Biochemist: The target is a Chitinophagaceae RNA polymerase sigma-70 factor, possibly just one domain: MHEETYFLNQIAANKGIILKISHSFCRNKADREDLAQEIIFRLWKGLPRYDPACSFSTWMYKVALNVAISYYRNAKKTVTTIPFTQTLEDMQDQLVAEADSPMWLLQKHVAALKELDKALMLLYFEEKSYREIAEIMGITETNVATKVSRIKEKLKQAILTDKKTAYGRS

The starting nanobody is: QVQLQESGGGLVQPGGSLRLSCAASGSVSSILLSGWYRQPPGKQREWVATILTIGPKGYADSVKGRFAISRDNAKNTVYLQMNDLKPEDTAVYYCNALGLEGESWGQGTQVTVSS

Here is the predicted structure of the unmutated complex.
Amino acid sequence: MHEETYFLNQIAANKGIILKISHSFCRNKADREDLAQEIIFRLWKGLPRYDPACSFSTWMYKVALNVAISYYRNAKKTVTTIPFTQTLEDMQDQLVAEADSPMWLLQKHVAALKELDKALMLLYFEEKSYREIAEIMGITETNVATKVSRIKEKLKQAILTDKKTAYGRS
Amino acid sequence: QVQLQESGGGLVQPGGSLRLSCAASGSVSSILLSGWYRQPPGKQREWVATILTIGPKGYADSVKGRFAISRDNAKNTVYLQMNDLKPEDTAVYYCNALGLEGESWGQGTQVTVSS
């Protein structure tokens, strides 16, 4: 049986998923190390129940996000960074074209989303299609589209509110 | 950043043994997994073995039962014990590590198995 060889080959091929999620949910280096190790452990322990009907990378995202969300709920909230992507830049242009807002303001509000909305938007910024996001999150494509639209509006309002409160700074 | 240094390569007769070493320095506490790859003459680099920091190990079918990967945490060193070497094992062997700061590769060490 080649179960262990398959697992380790797939981990090696898809290891970027672990890095991205660890950085997105934890700012502290020690916490990122702990989260990454917990993700690997859960992937290893869960392998006998892995359903090959979904791709290994989809399964990795499911496991990694579930671990990260649980970790986030049990730790004090910290500021994290959201990776720059073309999708994030496009959203900045859509939401704040008239507002001369720095990208870090959008990143701040994305990082402050509740864990399920944050997970959805991280997948969106990774350029996953709505079909892929739906499969990973266990919801319909229509539900993904509705949630993306709602989150975009929420982010727009949060950015506009911050611009009003920043008025008059030195 | 993690830096990797391979050693232990050389010339060996078929059926012989070699032990490759990969010493890690820098941000070693961030390493999640380490592994060995090899590039035979005129071929593409191929996966040989991986060890996860949590313990599990995996091997390519062509080396299973003959090669053993291991880790010495005190020395931050990963080893590849290569037994029952065959001419087909002739390659440049590269150490690899994935850490939170990214992927690192060693410079490679030559292993030559000739009769």
């Amino acid at each position: 049986m080649h179960e262990e060889t398959y697992f380790l080959n797939q981990i090696a091929a898809n290891k970027g998923i672990i890095l991205k999620i660890s950085h997105s949910f934890c700012r502290n280096k020690a916490d990122r190390e702990d989260l990454a190790q917990e993700i690997i452990f859960r992937l290893w322990k869960g392998l006998p129940r892995y359903d090959p009907a979904c791709s290994f990378s989809t399964w990795m995202y499911k496991v990694a996000l579930n671990v990260a969300i649980s970790y986030y709920r049990n730790a004090k909230k910290t500021v994290t960074t959201i990776p720059f992507t073309q999708t994030l830049e496009d959203m900045q242009d859509q939401l704040v074209a008239e507002a001369d807002s720095p990208m870090w303001l959008l990143q701040k509000h994305v990082a402050a989303l509740k864990e399920l909305d944050k997970a959805l938007m991280l997948l969106y910024f990774e350029e996953k299609s709505y079909r892929e996001i739906a499969e990973i999150m266990g919801i319909t494509e229509t539900n993904v589209a509705t949630k993306v639209s709602r989150i975009k509006e929420k982010l727009k309002q949060a950015i506009l509110t911050d611009k009003k409160t920043a008025y008059g700074r030195s | 950043q993690v830096q990797l240094q391979e050693s232990g390569g050389g010339l060996v007769q078929p059926g012989g043994s070699l032990r490759l070493s990969c010493a890690a320095s820098g941000s070693v506490s961030s390493i999640l997994l380490s592994g060995w790859y090899r590039q035979p003459p005129g071929k593409q680099r191929e996966w040989v073995a991986t060890i996860l920091t949590i313990g599990p190990k995996g091997y390519a079918d062509s080396v299973k039962g003959r090669f053993a990967i291991s880790r010495d945490n005190a020395k931050n060193t990963v080893y590849l014990q290569m037994n029952d070497l065959k001419p087909e094992d002739t390659a440049v062997y590269y150490c690899n590590a994935l850490g939170l700061e990214g992927e690192s590769w060693g410079q490679g060490t030559q292993v030559t198995v000739s009769s």

How does it sit?

Structural biologist: Every structure and binding effect here is predicted, not measured. Numbering runs sequentially along each chain, without an antibody scheme.

The nanobody lies across a helical surface. In CDR1, S29 hydrogen-bonds to target E33, and L32 rests on target A36 and I40. CDR2 covers target L8, Q37, I40, F41 and W44. In CDR3, L98 meets target K15 and L19, L100 reaches target H23, R32 and E33, and E103 forms a salt bridge with K15.

Biochemist: Rate G58D: helps, hurts, or neutral?

Structural biologist: It hurts predicted binding. G58 in CDR2 grazes target L8, and with aspartate the binder cannot be placed reliably. A charged side chain may fit poorly beside that leucine.

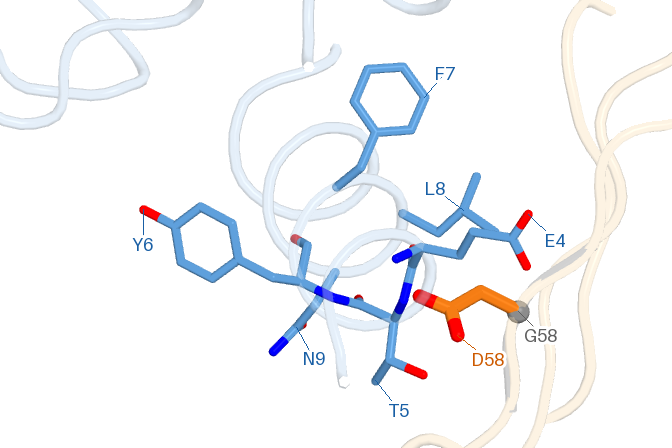
G58D laid onto the earlier pose near target T5 and L8, with the old residue gray, the new one orange and the target blue. The close-ups each come from a single predicted structure, whose polar contacts are dashed; the text goes by what most predictions agree on, which may be fewer bonds.

Biochemist: Is L33I something I'd regret ordering?

Structural biologist: No, it improves predicted binding and becomes the baseline. L33 in CDR1 only brushes target I11, whereas isoleucine packs against target K15 and I40, suggesting its shape fits better. Binder N96 gains a hydrogen bond to K15, although binder S29 loses target E33 and binder L52 loses I40.

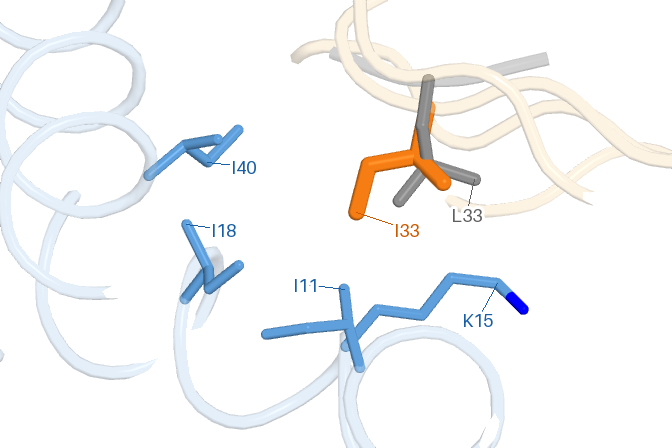
L33I among target I11, K15, I18 and I40.

Biochemist: Does L100W retain, exceed, or fall short of the baseline's binding?

Structural biologist: It falls far short in the prediction. Binder L100 lies against target R32 and E33, while the tryptophan variant has no dependable pose. The ring is perhaps too bulky there.

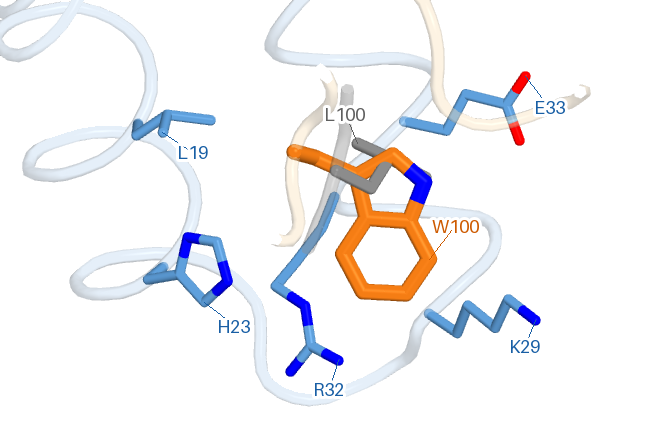
L100W near target H23, R32 and E33.

Biochemist: Is P56T likely to hurt the interaction?

Structural biologist: Yes, it is predicted to. Both proline and threonine at this CDR2 position contact target W44, so the contacts don't explain the loss. A hydroxyl may suit that aromatic surface less well.

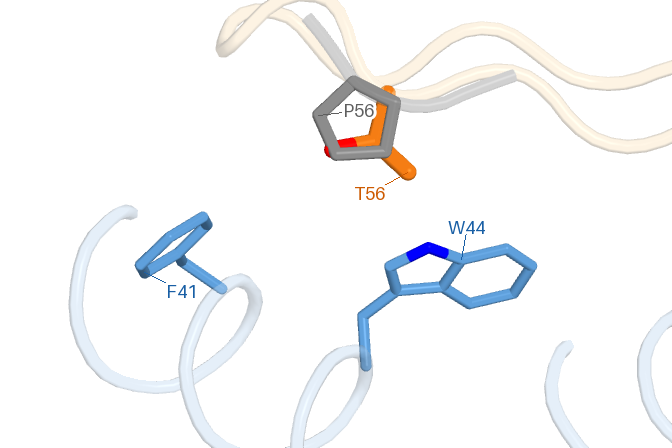
P56T beside target F41 and W44, with the old binder laid onto the new pose.

Biochemist: How would you rate L100I?

Structural biologist: It helps modelled binding and joins L33I in the baseline. Isoleucine keeps leucine's contacts with target R32 and E33, adds target K29, and recovers the starting design's backbone hydrogen bond to target H23. It may nestle better against the hydrocarbon stems of those charged residues.

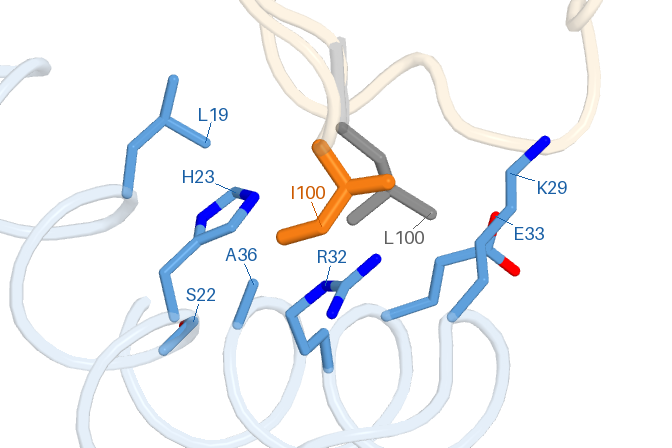
L100I among target H23, K29, R32 and E33.

Biochemist: Would I regret ordering I33F+L98D?

Structural biologist: Probably; predicted binding gets much worse. Binder F33 keeps target K15 but trades I40 for I11 and A12. Binder D98 replaces packing against target K15 and L19 with a salt bridge to K15. Despite some new contacts elsewhere, framework Y37 loses its hydrogen bond to K15, and framework W47 loses target L8 and N9. The salt bridge may not repay the lost packing, but neither change is isolated.

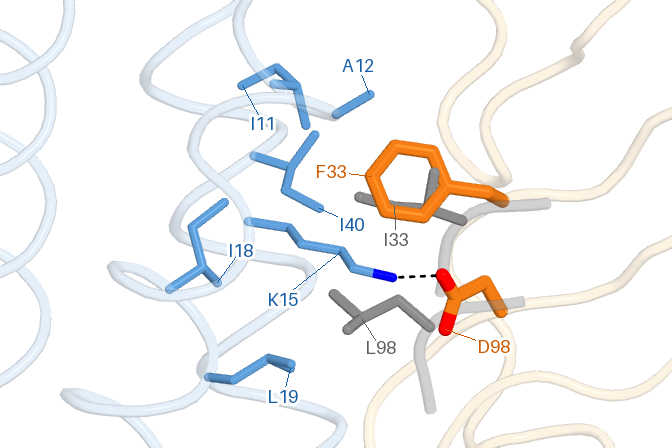
I33F+L98D near target I11, A12, K15, L19 and I40.

Biochemist: Does I33T match the baseline, exceed it, or fall short?

Structural biologist: Its computed binding falls far short. Binder I33 contacts target K15 and I40, but threonine leaves no convincing placement. Both side chains are beta-branched, so the site probably also needs isoleucine's nonpolar bulk.

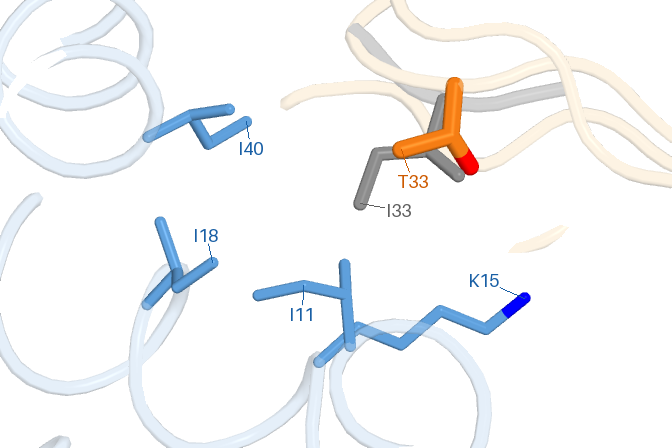
I33T among target I11, K15, I18 and I40.

Biochemist: Is P56V+G99S likely to hurt?

Structural biologist: No, it is predicted to help, and both changes enter the baseline. Binder V56 still meets target W44, and S99 in CDR3, like glycine, hardly reaches target L19. Binder S29 gains a hydrogen bond to target K29, and binder Y59 a backbone one to target T5. Meanwhile, binder L32 and I33 lose target Q37 and I40, respectively. The binder may settle differently, but neither change can take sole credit.

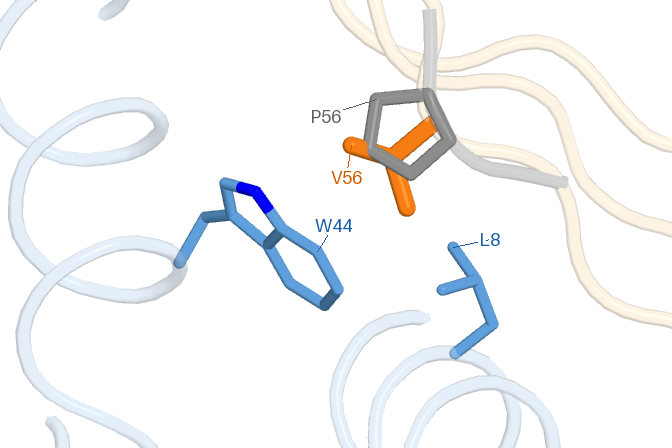
P56V beside target L8 and W44.

Biochemist: Does S30Y help, hurt, or make no difference?

Structural biologist: It is predicted to be neutral, so the baseline keeps serine. S30 in CDR1 skims target E33 and Q37. Tyrosine packs against both, with a backbone hydrogen bond to E33 and another hydrogen bond to Q37. Extra contacts need not bring a net gain, perhaps because these polar groups must give up water.

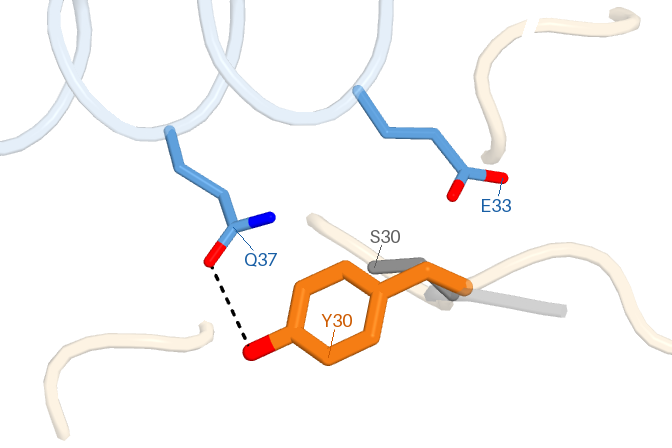
S30Y beside target E33 and Q37.

Biochemist: Is S29D an order I'd regret?

Structural biologist: Probably; expected binding gets worse. Binder S29 hydrogen-bonds to target K29, whereas aspartate finds no lasting partner. The lysine could attract it, but nearby target E33 may repel it.

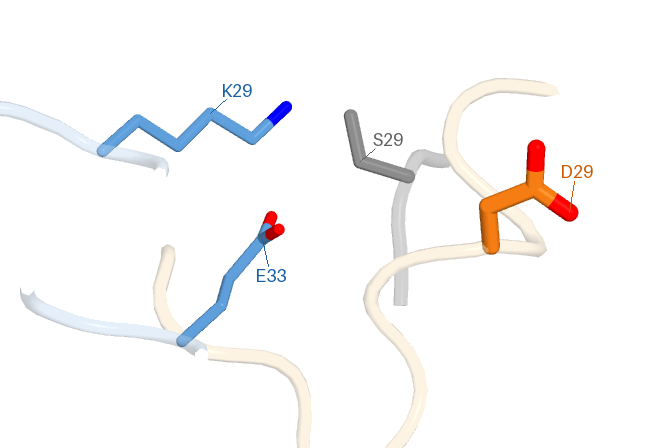
S29D near target K29 and E33.

Biochemist: Does L98F retain the baseline's binding, exceed it, or fall short?

Structural biologist: It is predicted to fall short. Phenylalanine contacts target K15 and L19 as leucine does. Some contacts appear elsewhere, but binder Y37, W47 and L52 lose target K15, L8 and I40, respectively. The larger ring may nudge the whole interface.

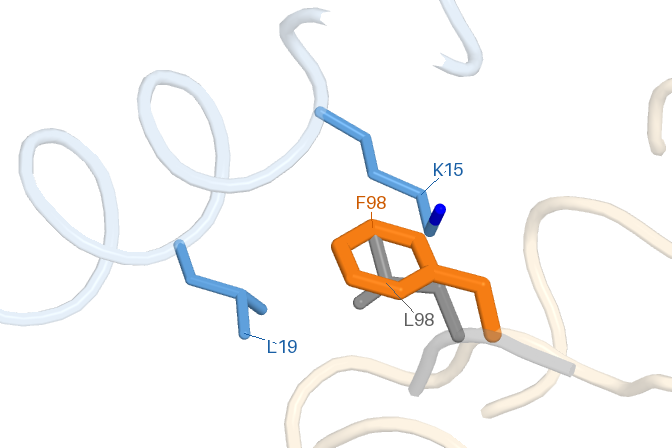
L98F beside target K15 and L19.

Biochemist: Should I expect L32F+L52N to hurt?

Structural biologist: Yes, the predicted loss is large. Binder L32 covers target A36 and I40, and binder L52 spans target L8 and I40. The variant has no trustworthy pose. Crowding by phenylalanine, a polar asparagine on a greasy patch, or both could be responsible.

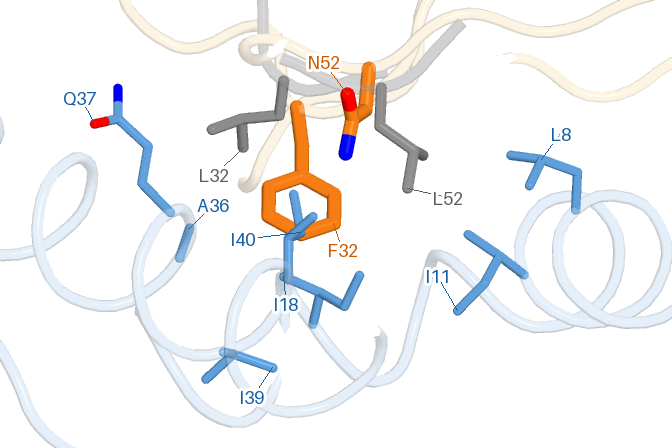
L32F+L52N laid onto the earlier pose near target L8, A36 and I40.

Biochemist: Rate L52V+G102I: helpful, harmful, or neutral?

Structural biologist: Very harmful to modelled binding. Binder V52 still reaches target L8 and I40. In CDR3, G102 brushes target L19, while I102 makes no stable contact. Binder L32 loses I40, and binder V56 gains L8. These modest shifts don't explain so large a drop, and the trial cannot separate the changes.

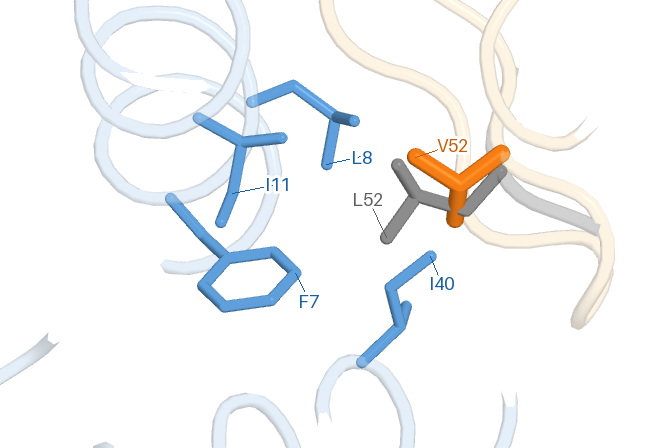
L52V among target F7, L8, I11 and I40.

Biochemist: Would I regret S99T, binding-wise?

Structural biologist: Not really; predicted binding is about the same, and the baseline keeps S99. Either residue only grazes target L19, so the added methyl probably has little to act on.

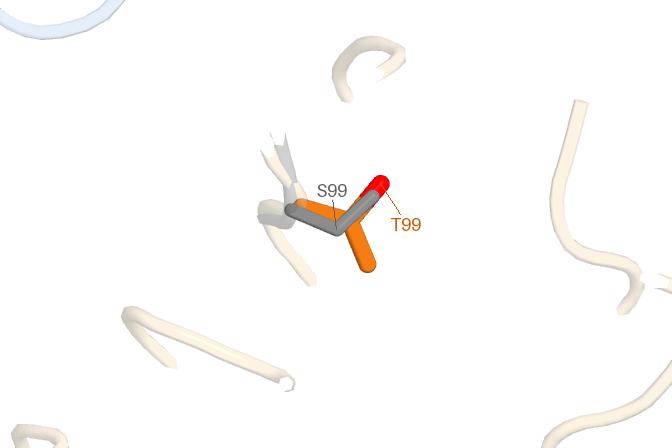
S99T, with no target residue close enough to draw.

Biochemist: Does G58A retain, exceed, or fall short of the baseline's binding?

Structural biologist: It falls far short, by prediction. Binder G58 skims target E4 and L8, while alanine presses on target T5 and L8. Contacts form elsewhere, including a salt bridge from binder E101 to target K29, but binder Y59 and Y37 lose their hydrogen bonds to target T5 and K15, and binder W47 loses L8. Even a methyl may wedge this close approach apart.

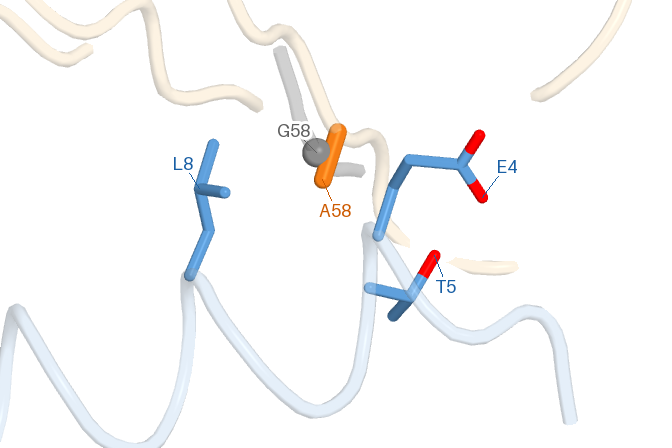
G58A beside target E4, T5 and L8.

Biochemist: Which design comes out best?

Structural biologist: The one carrying L33I+P56V+G99S+L100I. It is predicted to bind far better than the start, with moderate confidence in its interface: QVQLQESGGGLVQPGGSLRLSCAASGSVSSILISGWYRQPPGKQREWVATILTIGVKGYADSVKGRFAISRDNAKNTVYLQMNDLKPEDTAVYYCNALSIEGESWGQGTQVTVSS

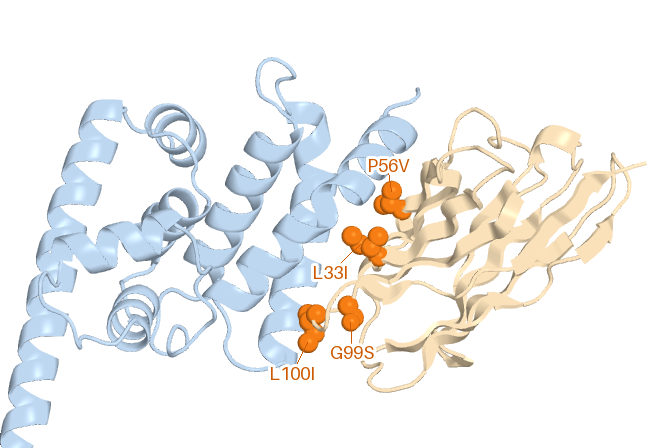
The final complex, with the target pale blue, the binder pale orange and side chains that differ from the start as orange spheres.

Biochemist: What does this target want from a binder?

Structural biologist: The predictions favor medium-sized aliphatic side chains: isoleucine at binder 33 against target K15, leucine at 98 across target K15 and L19, and isoleucine at 100 along target R32 and E33. Binder L32, L52, I54 and V56 cover the nonpolar patch around target L8, I40 and W44, though V56's gain is seen only together with S99. Polar contacts complete the fit, with binder Y37 and E103 engaging target K15, binder Y59 and K64 engaging target T5, and binder S29 engaging target K29.

They also favor keeping glycine at binder 58, and avoiding aromatics at 98 and 100, threonine at 33 and 56, and aspartate at 29. The pairs I33F+L98D, L32F+L52N and L52V+G102I are strongly disfavored, while tyrosine at 30 and threonine at 99 are tolerated without predicted benefit.